Mutating a nanobody against a DUF1905 domain-containing protein

The target was a DUF1905 domain-containing protein from Actinomycetota.

Target sequence: MSAVYSFDSELWEWTSKTSWFFLDVPESDADDIEERFGRSAAGFGSVRVEVTIGSSTWQTSIFPSKEKETYVLPVKKAIRTAEQLVAGSVARVELTVIID

Starting nanobody: QVQLVESGGGLVQPGGSLRLSCAASGFNFEEYPNYWVRQAPGKGPEWLSHMFTFFDETKYTDSVKGRFTISRDNAKNTLYLQMNSLKPDDTAVYYCVAIYAYDINKEYWGQGTQVTVSS

The predicted pose of the binder on its target:
Amino acid sequence: MSAVYSFDSELWEWTSKTSWFFLDVPESDADDIEERFGRSAAGFGSVRVEVTIGSSTWQTSIFPSKEKETYVLPVKKAIRTAEQLVAGSVARVELTVIID
Amino acid sequence: QVQLVESGGGLVQPGGSLRLSCAASGFNFEEYPNYWVRQAPGKGPEWLSHMFTFFDETKYTDSVKGRFTISRDNAKNTLYLQMNSLKPDDTAVYYCVAIYAYDINKEYWGQGTQVTVSS
């Protein structure tokens, strides 16, 4: 049984030696995901997901972040390029939890 | 292109210590979630510890918390597991794992290093 979440989120950039780009999962969806799936056997609280933005679909993980108090979703460059996303862009996200 | 090579395993008496190393090539450890995983004969994999510099968080499973310490030397692109107070139940093959945060289909494992805790 798959669980699907849909939301809009603003892409933000985290900079160190390299830049990472993330979308925040809304707190209500994150709470539901944590309650239902937060006890996976691997990943130490990360949750494996399939994500669709626009015409792009790929598989990644969402990671719990103390700073953001929610899960964060990394968005790779190929997706950002294909969907013309930059920091500050709002993306419509469809997120499906992958159940092993 | 991507390669993880573990070393430092061996035979040790109960109560002893070992330090495992995992040298990475083809990518930078600091940009990936890193893990130590062990597998004892006839058992499934046990994910022991996690490090991802992105959030400055390290995590441990209860069975090793307080005894094992994950660390990383970014200049040497090497992940470490310091194992203290070893017990016979710690006997297993230990694997270094890196998962590409952007694409979970890019999961990389080393070949493993054997740790045997026996008197």

Nothing was measured in the lab: every structure and every outcome below was a computed prediction.

Round 1 tested E30Y/Y35G, and the binder carrying this pair was predicted to interact more weakly than the parent. (The parent means the best design so far, and residues are numbered sequentially along each chain, without an antibody scheme.) Both positions lay in CDR1, where E30 had only grazed target K17 while Y35 rested against target G43 and F44. Glycine has no side chain to fill that space, a plausible cost, although the two mutations could not be separated. The variant had no reliable pose from which to read new contacts.

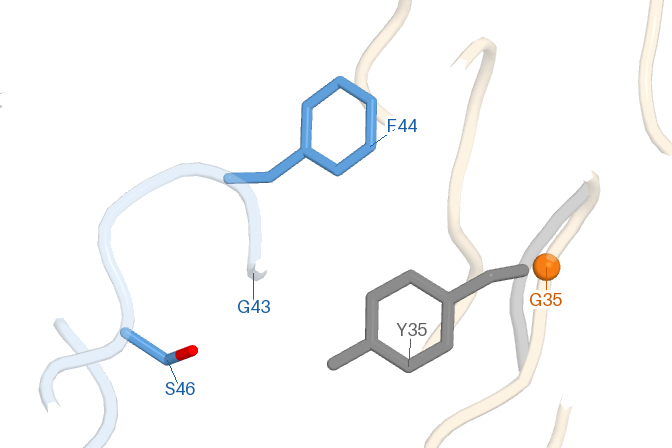
Y35G near target G43, F44 and S46, overlaid on the parent's pose, with the old side chain gray, the new one orange and target residues blue. Dashes in these pictures mark polar contacts in a single prediction; only those that persist from model to model count as bonds in the text.

Following D103R/I104N in round 2, the target was expected to be bound worse than by the parent. In CDR3, D103 had formed a salt bridge with target K76, and I104 had lain against target R48, Q59, T60 and S61. The variant could not be placed with confidence. Arginine may have repelled the lysine, or asparagine may have been a poor substitute for a nonpolar packing group.

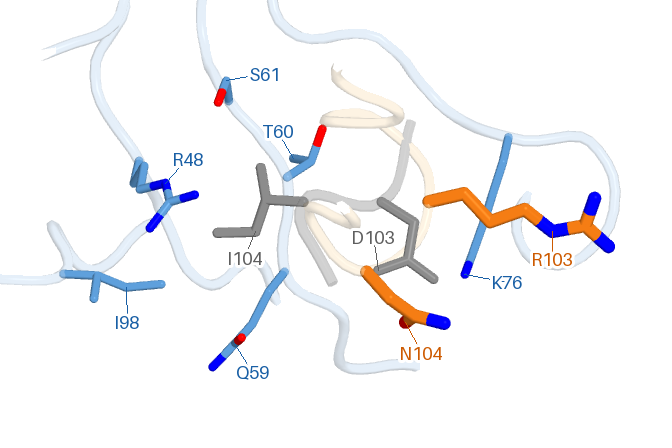
D103R/I104N overlaid on the parent's pose, near target R48, Q59, T60, S61 and K76.

With E57R introduced in round 3, predicted affinity fell. This CDR2 glutamate had only brushed target P64 and K66, and the variant's pose was uncertain. Such light contact explained little, though a positive charge near K66 may have been unfavorable.

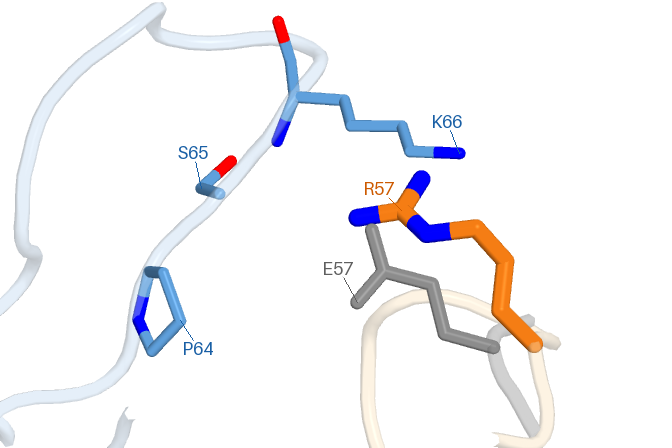
E57R overlaid on the parent's pose, near target P64, S65 and K66.

The round 4 variant, P33N, had higher predicted affinity and became the parent. Residue 33 in CDR1 lay against target F63 both before and after, and the contact changes appeared elsewhere. Binder T53 gained contact with target W20, binder F54 with target F63, and binder F55 with target W12, while binder A101 lost contact with target F63. Removing a rigid proline perhaps let neighboring CDR2 settle further onto the target's aromatic residues.

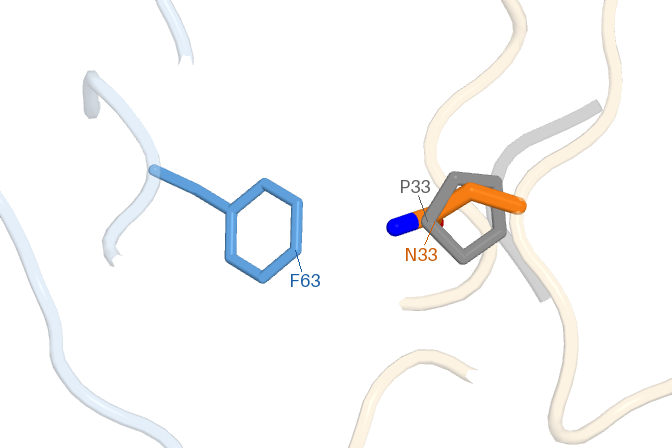
P33N beside target F63.

In round 5, F54Y/I104D was likely a setback. F54 in CDR2 had nestled among target W14, W20, F22 and F63, while I104 had added a backbone hydrogen bond with target Q59 to its earlier packing. No dependable pose emerged. Both mutations put polar groups where nonpolar ones had packed, and shielding a hydroxyl or carboxylate from water is costly without a suitable partner.

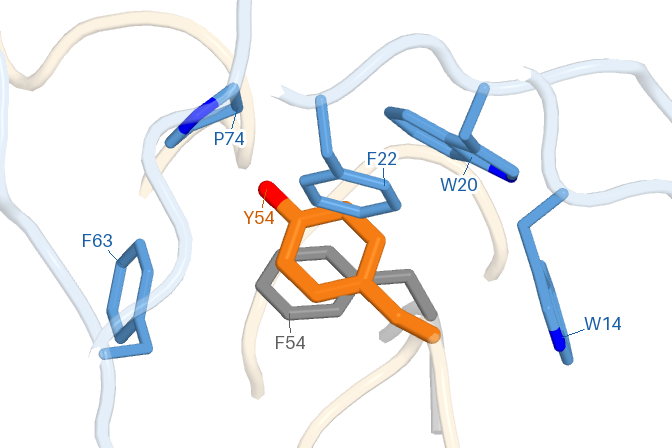
F54Y among target W14, W20, F22, F63 and P74.

Round 6 applied E57R to the parent containing N33, and the binder carrying it formed a weaker modelled interaction. Here E57 had lain against target K66 and hydrogen-bonded to its backbone. R57 bonded to the backbone of target P64 instead, and binder F55 lost contact with target W12. The replacement hydrogen bond apparently did not compensate, and an unwelcome charge near the lysine would fit both this round and round 3.

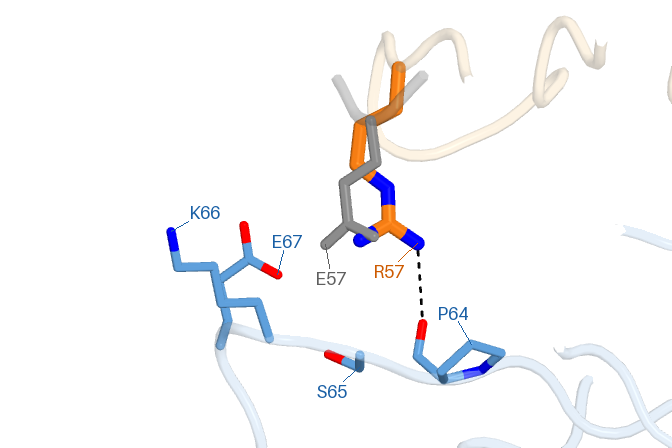
E57R beside target P64, S65, K66 and E67.

Following F52E/D103N in round 7, predicted binding was far worse than the parent's, and the pose was unresolved. F52 in CDR2 had contacted target F63 and P64, a nonpolar patch ill suited to glutamate. Asparagine at binder position 103 also removed the charge that had paired with target K76. Either mutation could have contributed.

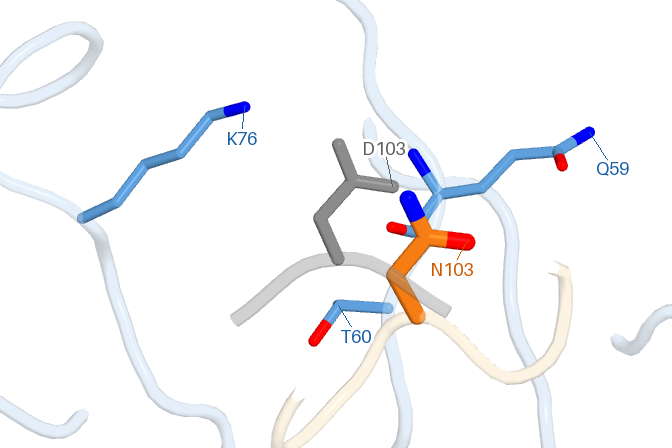
D103N overlaid on the parent's pose, near target Q59, T60 and K76.

With H50P/Y102K introduced in round 8, computed affinity dropped sharply. H50 in CDR2 had touched target F44. Y102 in CDR3 had fitted against target W20, P74, V75 and K76, with its backbone hydrogen-bonded to target T60. The variant had no trustworthy pose. Proline may have distorted the binder's strand, while lysine replaced a broad ring with a flexible, positive side chain close to target K76.

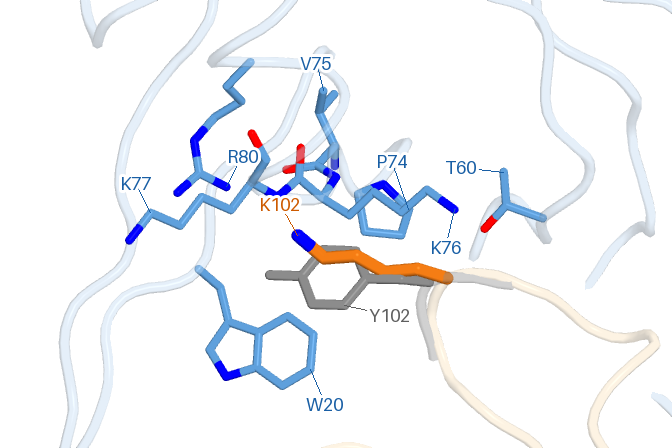
Y102K overlaid on the parent's pose, near target W20, T60, P74, V75 and K76.

The round 9 variant, E57D/A101W, had lower predicted affinity than the parent. The shorter D57 lost the hydrogen bond to target K66 and scarcely reached that residue. A101 in CDR3 had touched target W20 and made a backbone hydrogen bond to target T60, whereas W101 lay against target F22, F63 and P74. Also lost were the contacts of binder T53 with target W20 and binder F54 with target F63, and binder Y102's backbone bond to target T60. The large ring may have made its new contacts by displacing its neighbors.

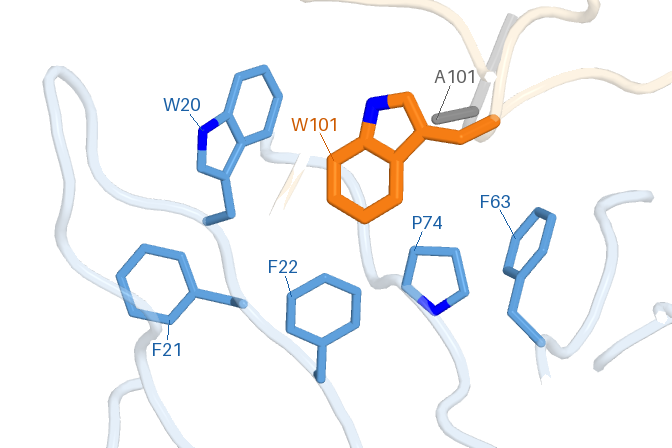
A101W among target W20, F21, F22, F63 and P74.

In round 10, Y102N was likely a major setback. As a single mutation, it tied the loss directly to binder position 102. No reliable pose was obtained, but a small polar amide presumably could not cover target W20, P74, V75 and K76 as the tyrosine ring had.

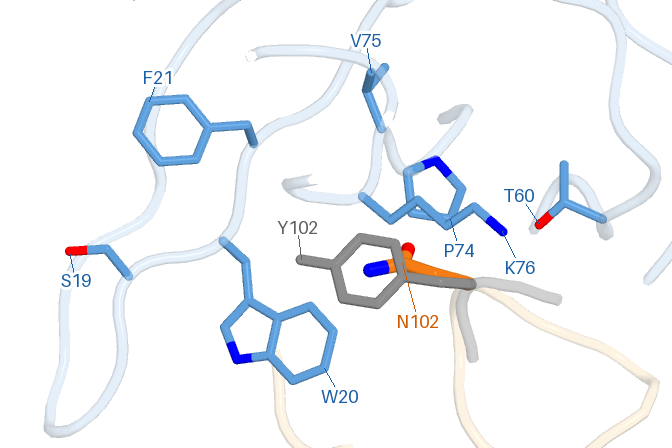
Y102N near target W20, T60, P74, V75 and K76.

Carrying E107Y in round 11, the binder formed a predicted interaction that roughly matched the parent's. E107 in CDR3 had made a salt bridge with target R48 in the starting design, but had no stable target contact in this parent, and neither did Y107. Binder N105 gained a hydrogen bond to target Q59 without evident benefit. The mutation was not kept.

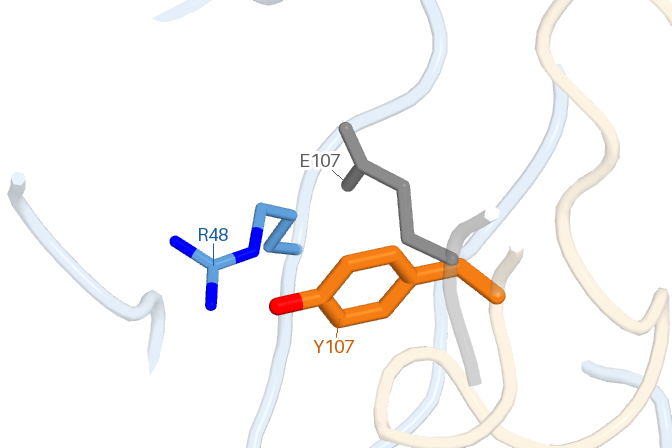
E107Y near target R48.

Following I99A/A101P in round 12, the target was predicted to be bound better, and both CDR3 mutations were carried forward. Residue 99 made no lasting target contact in either form. P101 kept alanine's contact with target W20 and its backbone bond to target T60, and also reached target F63. A compact ring that stiffens the loop may have suited this spot better than bulky tryptophan, although I99A could have contributed indirectly. The gain came despite the loss of the salt bridge from binder D103 to target K76, and of backbone bonds from binder Y102 to target T60 and binder I104 to target Q59.

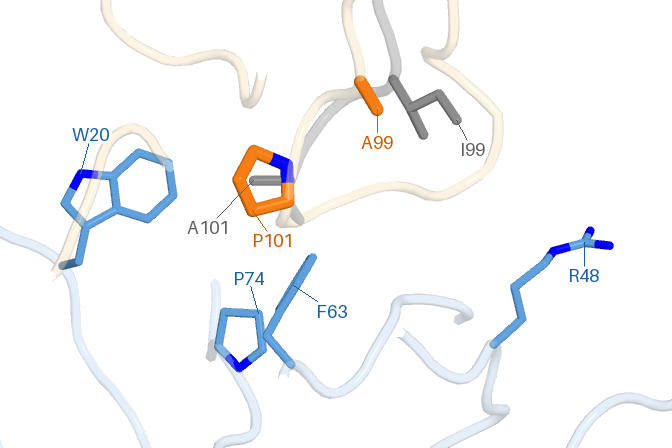
I99A/A101P with target W20, R48, F63 and P74.

With F54L/Y102G introduced in round 13, predicted affinity fell steeply and the pose became uncertain. Leucine offered less surface than phenylalanine to target W14, W20, F22 and F63, and glycine left nothing to fill the tyrosine's site by target W20 and P74. Given round 10, the loss of Y102 might have been enough by itself.

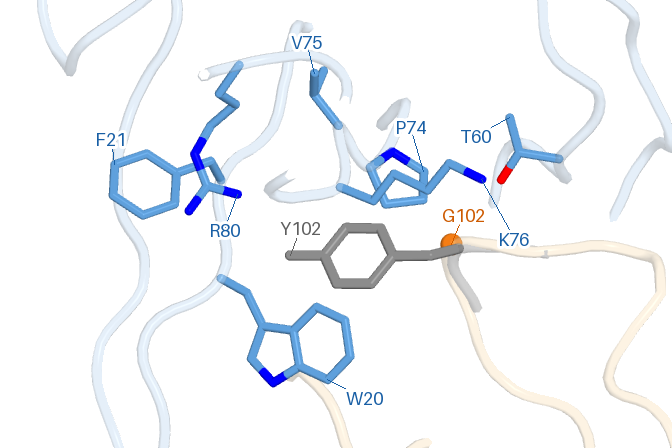
Y102G near target W20, P74, V75 and K76.

The round 14 variant, Y35W/Y100E, had much lower predicted affinity. W35 still lay against target G43 and F44. Y100 in CDR3 had skimmed target W20, whereas E100 made no consistent contact. Some contacts even appeared: binder E30 formed a salt bridge with target K17, binder Y102 regained its backbone bond to target T60, and binder I104 touched target S61. These changes did not explain so large a loss.

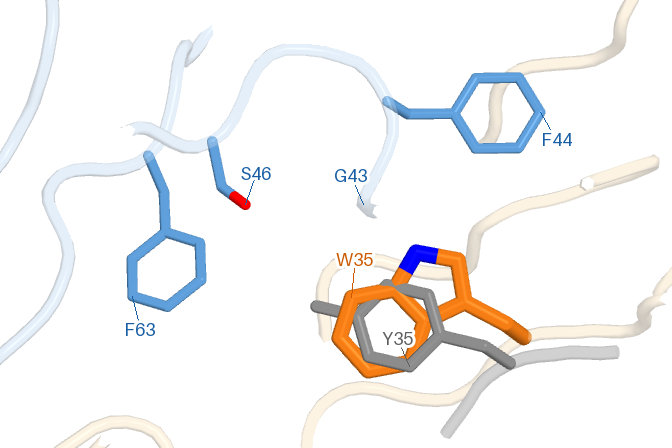
Y35W beside target G43, F44, S46 and F63.

In round 15, Y102L/I104T was likely a severe setback, with no dependable pose. Leucine kept binder position 102 nonpolar but lacked tyrosine's flat ring and hydroxyl. Threonine kept isoleucine's branching but offered less nonpolar surface to target R48, Q59 and T60. Both may have loosened the fit of CDR3.

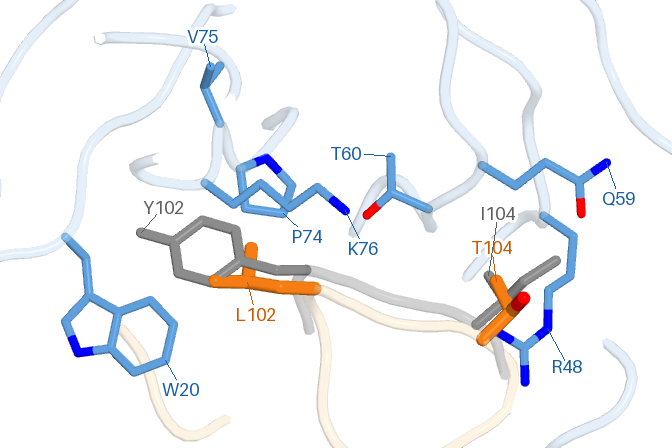
Y102L/I104T near target W20, R48, Q59, T60, P74, V75 and K76.

Carrying Y102W in round 16, the binder formed a far weaker predicted interaction and could not be placed reliably. Keeping an aromatic ring was therefore not enough. Together with the other substitutions here, this suggested that the site formed by target W20, P74, V75 and K76 favored tyrosine's particular size and shape, and possibly its hydroxyl.

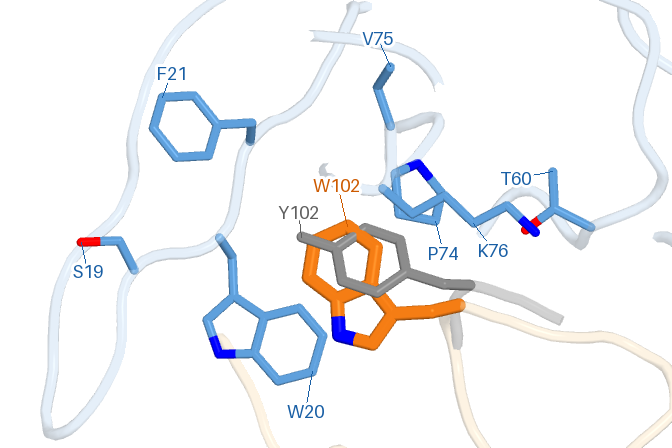
Y102W near target W20, P74, V75 and K76.

Following F52M/T53V in round 17, the target was expected to be bound far better, and this variant became the parent. The partners of these CDR2 residues were unchanged: target F63 for residue 52 and target W20 for residue 53. Binder F55 lost contact with target S65, and binder E57 lost its hydrogen bond to the target K66 backbone. The gain may therefore have come from a better fit at existing contacts. Methionine is flexible and, unlike the glutamate tried earlier, nonpolar, while valine replaces threonine's hydroxyl with a methyl group suited to a tryptophan ring. Neither mutation was tested alone.

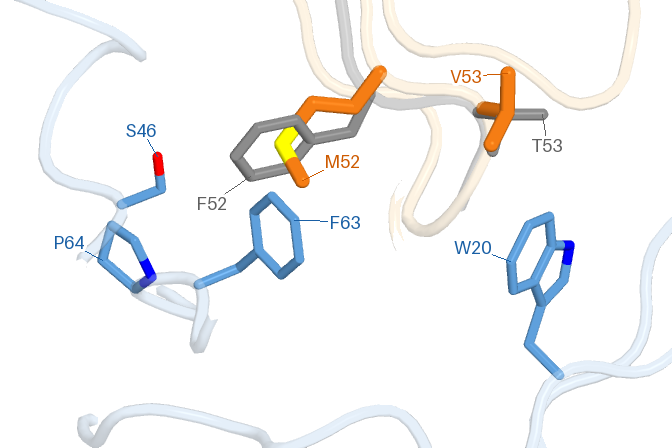
F52M/T53V beside target W20, S46, F63 and P64.

With F55V/D103Y introduced in round 18, modelled affinity fell substantially, and the pose was unresolved. F55 in CDR2 had spanned target W12, W14, F22 and V72, while D103 had only lightly touched target Q59 and T60. Valine was probably too short to cover that hydrophobic patch, although the bulky Y103 may also have interfered.

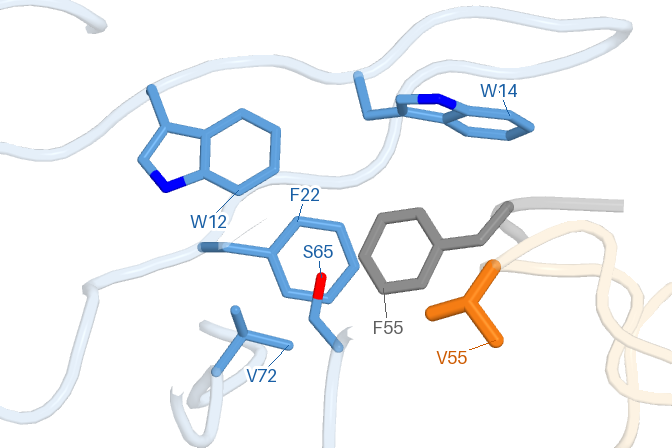
F55V overlaid on the parent's pose, near target W12, W14, F22, S65 and V72.

The best design overall came from round 17 and carried P33N/F52M/T53V/I99A/A101P. It was predicted to bind far better than the starting nanobody, with a confidently modelled interface.

Final sequence: QVQLVESGGGLVQPGGSLRLSCAASGFNFEEYNNYWVRQAPGKGPEWLSHMMVFFDETKYTDSVKGRFTISRDNAKNTLYLQMNSLKPDDTAVYYCVAAYPYDINKEYWGQGTQVTVSS

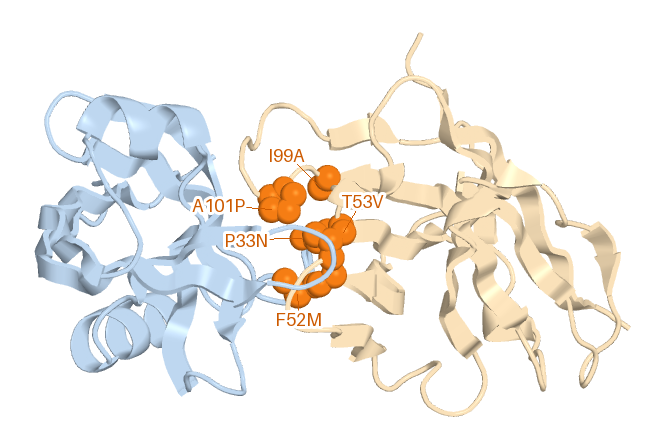
The final complex, with the target pale blue, the binder pale orange and the side chains that differ from the start as orange spheres.

The predictions favored a binder that covered this target's aromatic surface with closely fitting, mostly nonpolar side chains. In CDR2, that meant flexible M52 against target F63, valine at 53 against target W20, and phenylalanines at 54 and 55, which together covered target W12, W14, W20, F22, F63 and V72. In CDR3, it meant compact P101 against target W20 and F63, tyrosine at 102 against target W20, P74, V75 and K76, and nonpolar I104 along target R48, Q59 and T60. Backbone hydrogen bonds to target Q59 and T60 accompanied this packing. Binder Y35, H50, K59 and framework W47 surrounded target F44, and asparagine was preferred to proline at binder position 33.

The clearest things to avoid, according to the predictions, were replacing binder Y102, even with tryptophan, and placing arginine at binder position 57 near target K66. Paired mutations also cautioned, less conclusively, against charge at binder position 52, bulk at 101, smaller or more polar residues at 54, 55 and 104, and changes at 35 or 103. Gaining a salt bridge or hydrogen bond did not reliably improve predicted binding, so the fit against the target's aromatic residues appeared to be the better guide.